Stepwise changes to an antibody Fv against a Nonomuraea tetratricopeptide repeat protein

Target, a tetratricopeptide repeat protein from Nonomuraea: MRRHEQRAHAASELTLLGNTLYTQGDMLGAVIAYRRAARLAPPAMRAAVGLMLGLVLAELGDLRAAQRVLRRAARAEDQIIAGRARRTLTLITSDHLLSPPENLVRAPDIELLDRLARETTLADDRPEPGTPRNGRS

Starting Fv, numbered sequentially along each chain: VH: EVQLLESGGGLVRPGGSLRLSCAASEFTISNHNMVWVRQAPGKGLEWVSAIMALMGNAYYADSVKSRFTISRDNSKNTLYLQMNSLRAEDTAVYYCARTRGFSTRNLVLWGRGTLVTVSS VL: QSVLTQPPSVSAAPGQKVAVSCSGSSSNIGLNSVSWYQQLPGTAPKLLIYDNNKRPSGIPDRFSGSKSGTSATLGITGLQTGDEADYYCGTLEGSGPGLVFGGGTRLTVL

Structure prediction before any mutation:
């Protein structure tokens, strides 16, 4: 198996492990799995994993680590991921959870992340010429 | 004032169902991690369930898993605990609580509690 | 039984001091900060100490907390009859959102 294919496969497995650990309530285990996944992931998957990592870090109470990771995700080419990262940053940097006008992170992102991980595993791990940076699936 | 008010407790037979409500005043419930804690008569505190603000995931104590469901209705600013297949050991005063910050470790605001009695 | 171990009762005279212990394990107190709750007779619990040793607004400084290893201690000085209550320690189990509590300590002020 080629090195890029091995890295993409490993990243997908670690992402699915992170999702499972998070839904089971092992949030530190999820963080560890997501950090490892992010190091191995293709760029589009890395952004999605980074968003999830930041959300779980915030729920653990590590708001400084959450902010660092979310600021990186906020620069993603995928505007859905970048937008969610920016909104989450607004929520966790505000002392003002008393001001609730935009609760934009409502549903678990686990299903989206799980879908992206499975789609990455099925794809060739070499970039195709002309593949849009924002359109990864 | 900022407060939580539980309701919906009462007497129910084993195997029955009951839904508890927790109405929040002067804050938006969906912006906070919310917790249910129970206290059997003459006993200590026992964590029951939590719902997380950021992603809405729900978590349960092993003793209530599959029988209880935590939820919230943002339009009514209300937290719920649906309790099914009730047992005598579920008899307790049930409190809802709001955490401090984004973890569940510090229960800063408590309701007054509502009594659930499961008895044949 | 409760996951965290507390003495069932403690007592001391007005003006004196008392310590309430809370013993856990490496997977709860060892990993996580400890909170203390005061429950006056017939009332809901109230957060007394959070993050091992911090007081919420309105809690006098005669209440203090500490943590060492897998154990925590609540200290109360200058005891008043109004301090008669049940005291519970609590913390997270592992890295999840689940809380575990002590069995409670009844403080009597004689």
């Amino acid at each position: 198996m080629r090195r890029h294919e091995q890295r993409a496969h490993a990243a997908s497995e670690l992402t699915l492990l992170g999702n499972t650990l998070y839904t089971q309530g092992d949030m530190l285990g999820a963080v560890i799995a997501y950090r490892r996944a992010a190091r191995l992931a293709p760029p589009a998957m890395r952004a999605a994993v980074g968003l999830m990592l930041g959300l779980v870090l915030a729920e653990l109470g590590d708001l400084r680590a959450a902010q660092r990771v979310l600021r990186r995700a906020a620069r993603a080419e995928d505007q859905i991921i970048a937008g969610r990262a920016r909104r989450t940053l607004t929520l966790i940097t505000s002392d003002h959870l008393l001001s609730p006008p935009e609760n934009l992170v409502r549903a678990p992102d686990i299903e989206l992340l799980d879908r992206l991980a499975r789609e990455t595993t099925l794809a060739d791990d070499r970039p195709e010429p002309g593949t849009p940076r924002n359109g990864r699936s | 004032e900022v407060q939580l008010l539980e309701s919906g407790g009462g007497l129910v037979r084993p195997g029955g169902s009951l839904r508890l409500s927790c109405a929040a005043s002067e804050f938006t419930i969906s912006n906070h991690n919310m917790v249910w804690v129970r206290q059997a008569p003459g006993k200590g505190l026992e964590w029951v369930s939590a719902i997380m603000a950021l992603m809405g995931n729900a978590y349960y104590a092993d003793s209530v898993k599959s029988r209880f469901t935590i939820s919230r209705d943002n339009s009514k600013n209300t937290l719920y605990l649906q309790m099914n297949s009730l047992r005598a050991e579920d008899t307790a005063v049930y409190y809802c609580a709001r955490t401090r910050g984004f973890s569940t470790r510090n229960l800063v605001l408590w309701g007054r509690g509502t009594l659930v009695t499961v008895s044949s | 039984q409760s996951v965290l171990t507390q003495p069932p009762s403690v007592s001391a005279a007005p003006g004196q001091k008392v310590a309430v212990s809370c013993s856990g394990s490496s997977s709860n107190i060892g990993l996580n900060s400890v909170s203390w709750y005061q429950q006056l007779p017939g009332t809901a619990p109230k957060l007394l100490i959070y993050d091992n040793n911090k007081r919420p607004s309105g809690i006098p400084d005669r209440f203090s907390g500490s943590k060492s290893g897998t154990s925590a201690t609540l200290g109360i000085t200058g005891l008043q009859t109004g301090d008669e209550a049940d005291y519970y320690c609590g913390t997270l189990e592992g890295s999840g959102p689940g809380l575990v509590f002590g069995g409670g300590t009844r403080l009597t002020v004689l």

Structures and outcomes alike are computed, with each verdict resting on how a prediction model rates the interface rather than on an experiment.

Step 1. The change is light G96→H, in CDR-L3, where the glycine shares a backbone-to-backbone hydrogen bond with target G25. The variant scores above the start and becomes the working design. Histidine rests against G25 in place of that bond, and in the shifted pose heavy L54 gains a backbone hydrogen bond to target R84 while heavy M55 meets target V56. The added packing may outweigh the lost bond.

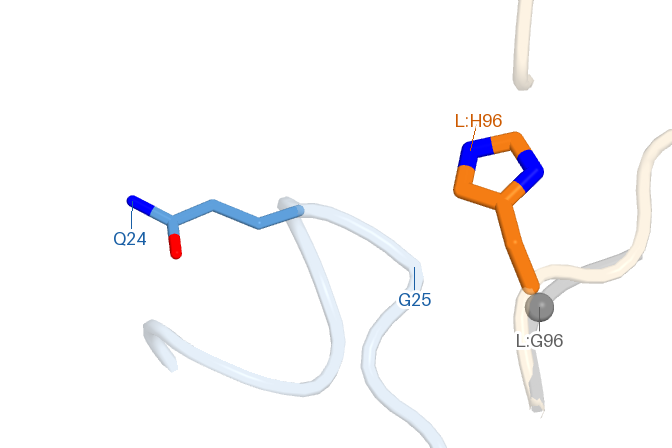
Light G96→H near target Q24 and G25, with the old side chain gray, the new one orange and target residues blue. Dashes in these pictures mark polar contacts in a single prediction; the text counts only contacts that most of the models share.

Step 2. Heavy R100→Y in CDR-H3 comes with light S33→Y in CDR-L1; neither old residue has a lasting target contact. Predicted affinity increases, and both changes are kept. Heavy Y100 lies against target S99 and P100, light Y33 finds no steady partner, and the pose moves, giving up the R84 and V56 contacts of step 1. An aromatic ring beside a proline plausibly helps, but the paired changes cannot be credited separately.

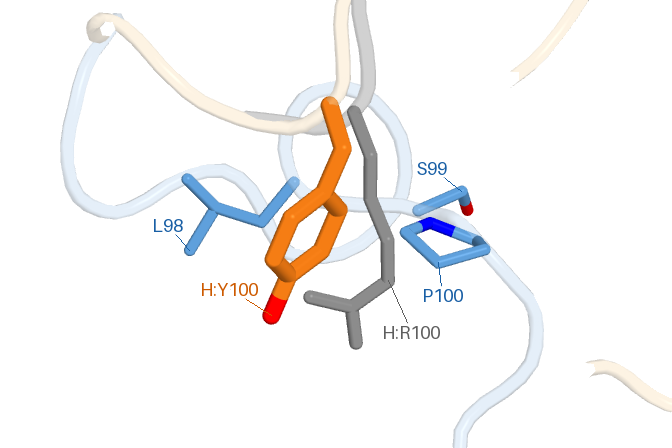
Heavy R100→Y with target L98, S99 and P100.

Step 3. Light L31→I alters a CDR-L1 residue with no regular target contact, and light P97→T replaces a CDR-L3 proline that sits against target G25 and M27. The variant falls far behind in the prediction and is dropped. It cannot be placed reliably on the target, so its contacts are unknown. Proline restricts the backbone and its loss may loosen CDR-L3, though the isoleucine could also contribute.

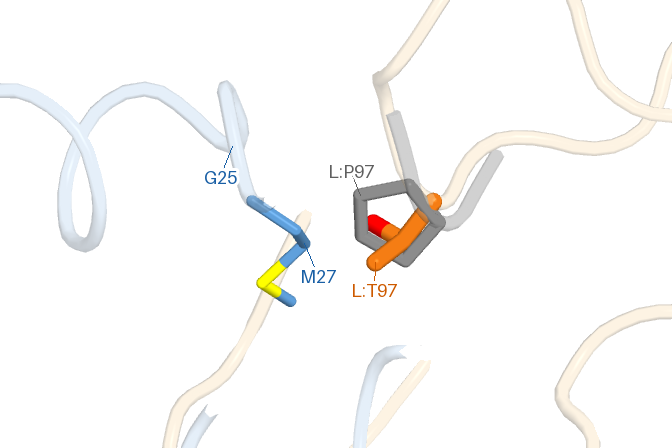
Light P97→T, overlaid on the working design's pose beside target G25 and M27.

Step 4. Heavy V108→A trims a CDR-H3 residue that does not consistently touch the target. It underperforms in silico, so valine stays. Alanine makes no steady contact either, and the shifted pose adds packing between heavy M55 and target V56. These contacts do not explain the loss; valine may support the loop from within the antibody.

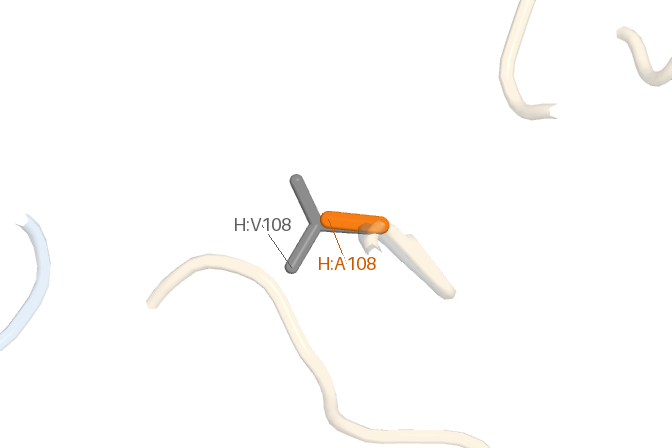
Heavy V108→A, with no target residue near enough to draw.

Step 5. Light H96→G returns to the starting residue, removing the histidine that rests on target G25. Predicted affinity decreases, and H96 is retained. The glycine only grazes G25, without recovering its original hydrogen bond, and light S95 loses its packing against target M27 as the pose moves. Together with step 1, this suggests that histidine helps seat CDR-L3.

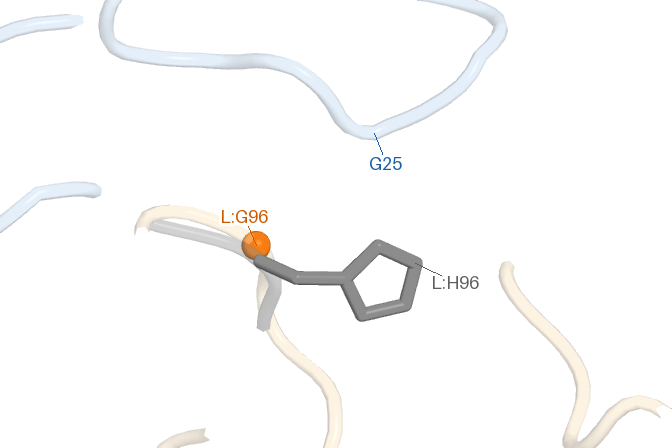
Light H96→G next to target G25.

Step 6. Heavy N33→S shortens a CDR-H1 residue with no persistent target contact. This variant comes out ahead in the prediction and is the new working design. Serine has no direct partner, but the pose adjusts: heavy L54 gains backbone hydrogen bonds to target E59 and R84, and heavy M55 gains one to E59 while leaving target M52. The benefit is probably indirect, with the smaller side chain letting CDR-H2 settle against the target helices.

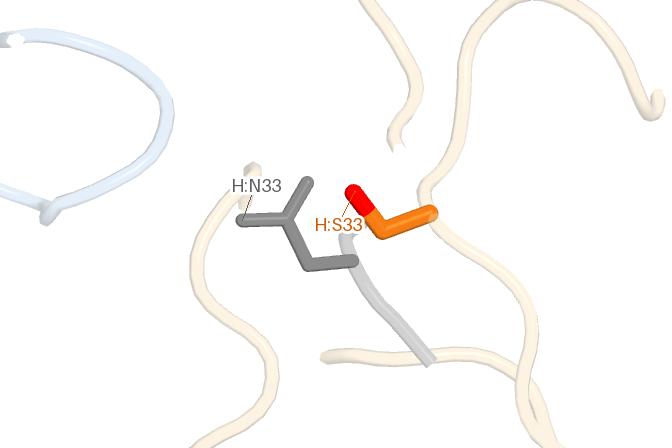
Heavy N33→S, with no target residue within drawing range.

Step 7. Heavy Y100→R restores arginine where the tyrosine now only brushes target S99. The prediction is essentially level, and the working design keeps Y100. Arginine holds no steady contact. Elsewhere, heavy S103 forms a backbone-to-backbone hydrogen bond with target E59, and heavy M55 moves its packing from target E59 to target M52. Tyrosine seems dispensable in this background, which leaves the source of the gain in step 2 unsettled.

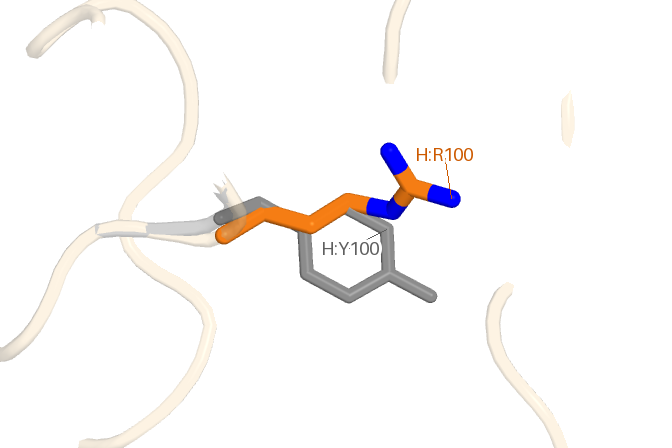
Heavy Y100→R, with no target residue close enough to show.

Step 8. Heavy L54→R replaces a CDR-H2 leucine that nestles among target L55, E59 and T88 and makes backbone hydrogen bonds to E59 and R84. The variant scores far below the working design and is discarded. No reliable pose emerges. Although target E59 offers an opposite charge, a long cationic side chain probably fits this snug site poorly and may be repelled by target R84.

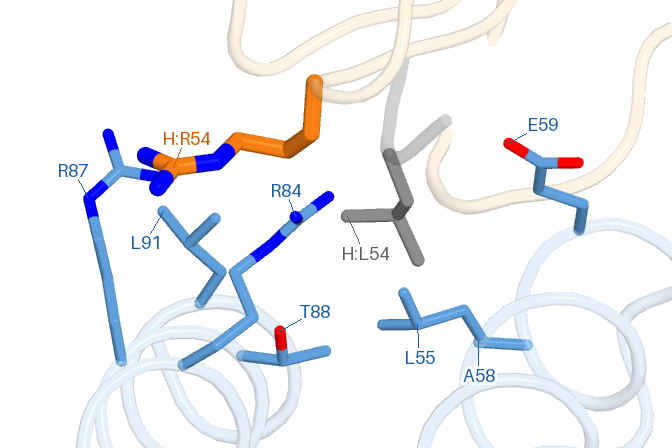
Heavy L54→R, overlaid on the working design's pose among target L55, A58, E59, R84, R87, T88 and L91.

Step 9. Heavy F102→V shrinks the CDR-H3 residue that covers target A58, L91, I92 and L97. Predicted affinity hardly moves, and F102 stays. Valine keeps A58 and I92 but loses both leucines, while heavy M55 again trades packing on target E59 for target M52. A smaller hydrophobic side chain appears sufficient for this patch.

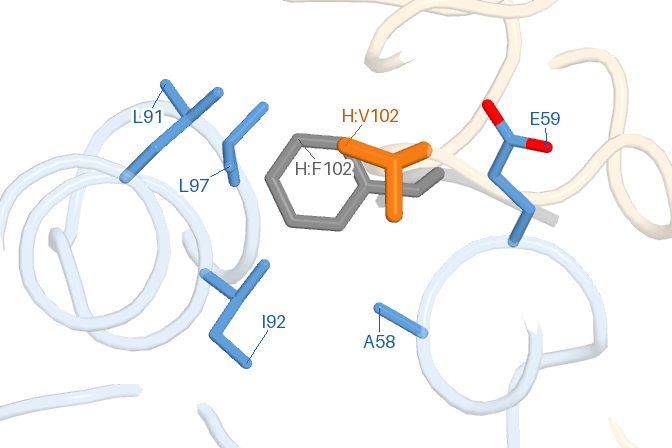
Heavy F102→V with target A58, E59, L91, I92 and L97.

Step 10. Light Y33→E, at a position without steady target contact, accompanies light P97→V, at the proline touching target G25 and M27. The pair underperforms heavily in silico, and neither is kept. Glutamate finds no partner and valine retains only M27. Light S95 loses both its packing and its hydrogen bond with M27, and heavy M55 shifts its packing from target E59 to target M52. As in step 3, proline may be needed to shape CDR-L3, but the new negative charge could also be responsible.

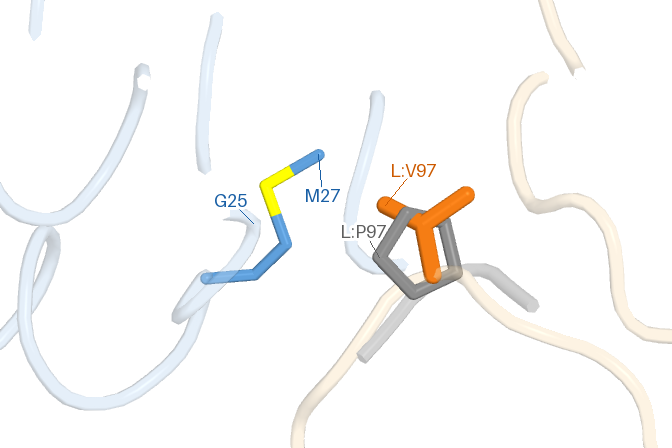
Light P97→V with target G25 and M27.

Step 11. Heavy N57→R changes a CDR-H2 residue lying against target Y22, and heavy R105→F changes a CDR-H3 residue in faint contact with target L60 and G61. Predicted affinity decreases sharply, so the working design stands. The modelled complex is too uncertain for contacts to be read. Arginine might crowd Y22, or phenylalanine might disturb CDR-H3; this step cannot distinguish the two.

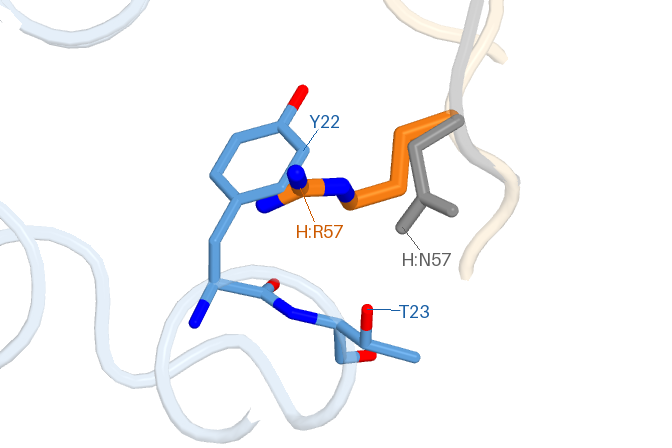
Heavy N57→R, overlaid on the working design's pose near target Y22 and T23.

Step 12. Heavy Y100→M and heavy R105→E replace residues that only skim the target, at S99 and at L60 and G61 respectively. The variant comes out far behind in the prediction and is set aside. In the shifted pose, methionine meets target L98 and glutamate has no lasting contact. Since heavy position 100 tolerates a swap in step 7, suspicion falls on the charge reversal, perhaps through repulsion from target E59, though neither change is tested alone.

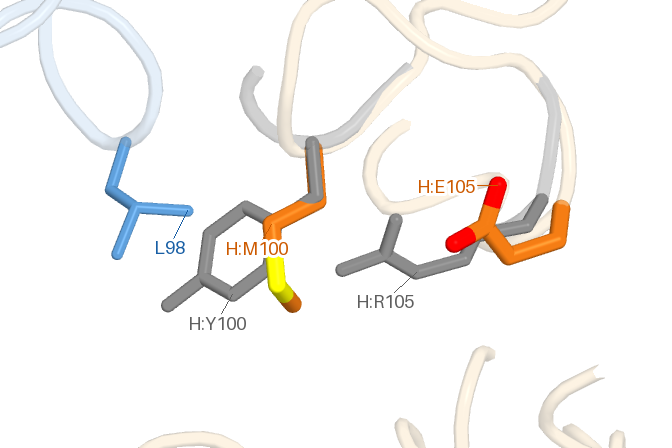
Heavy Y100→M and heavy R105→E, with target L98.

Step 13. Heavy M52→A cuts back a CDR-H2 methionine that leans on target E59. It scores far below the working design, and methionine is retained. The variant has no dependable placement on the target. The long side chain likely fills space against E59 or braces its own loop, and alanine is too short for either role.

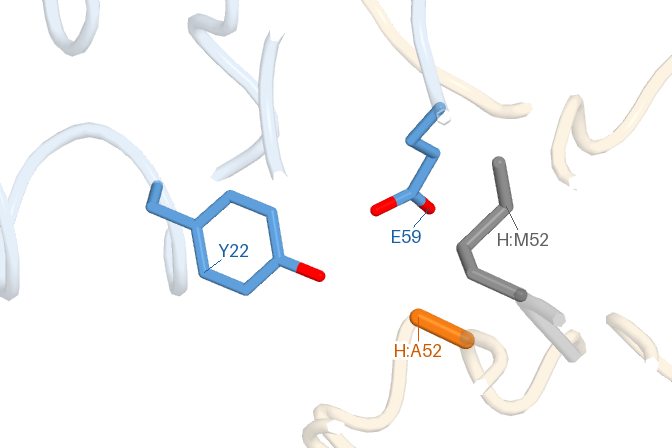
Heavy M52→A with target Y22 and E59.

Step 14. Light N32→T, at a CDR-L1 position with no steady contact, comes with light S95→T. The serine hydrogen-bonds to target D26 and to the backbone of target M27 and L28, and also packs against the latter two. The variant scores about even with the working design and is not adopted. Light T32 has no partner, while light T95 keeps the M27 and L28 interactions, loses the D26 bond and reaches target L60. Heavy R105 also gains a hydrogen bond to the L60 backbone, and heavy M55 meets target M52. Keeping a hydroxyl probably preserves the main role of light position 95.

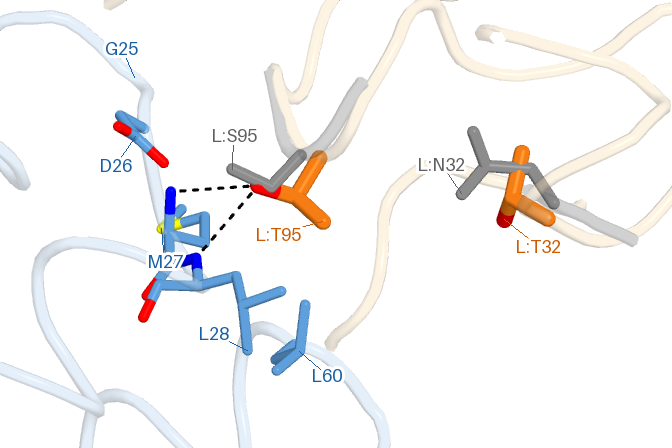
Light S95→T and light N32→T with target G25, D26, M27, L28 and L60.

The best design overall is that of step 6, which carries heavy N33→S and R100→Y with light S33→Y and G96→H. It scores far above the start, and its interface is predicted with confidence.

Final sequence: VH: EVQLLESGGGLVRPGGSLRLSCAASEFTISNHSMVWVRQAPGKGLEWVSAIMALMGNAYYADSVKSRFTISRDNSKNTLYLQMNSLRAEDTAVYYCARTYGFSTRNLVLWGRGTLVTVSS VL: QSVLTQPPSVSAAPGQKVAVSCSGSSSNIGLNYVSWYQQLPGTAPKLLIYDNNKRPSGIPDRFSGSKSGTSATLGITGLQTGDEADYYCGTLEGSHPGLVFGGGTRLTVL

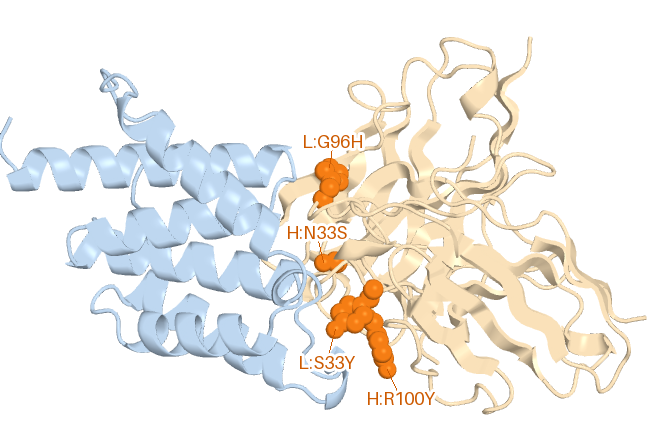
The whole final complex, with the target pale blue, the binder pale orange and side chains that differ from the start as orange spheres.

The predictions favor a binder whose CDR-H2 fits closely around target L55 and E59, with methionine at heavy 52, leucine at heavy 54 and backbone hydrogen bonds from heavy 54 and 55. Heavy M55, N57 and Y59 engage target Y22, and either phenylalanine or valine at heavy 102 serves the hydrophobic patch at target A58 and I92. Away from direct contact, serine is preferred to asparagine at heavy 33, and valine to alanine at heavy 108.

Along target G25 to L28, the predictions favor a small hydroxyl side chain at light 95, histidine over glycine at light 96, and probably proline at light 97. The clearest things to avoid are arginine at heavy 54 and alanine at heavy 52. Replacing light P97 or heavy R105 also looks risky, as do heavy N57→R and light Y33→E, although that evidence comes only from paired changes.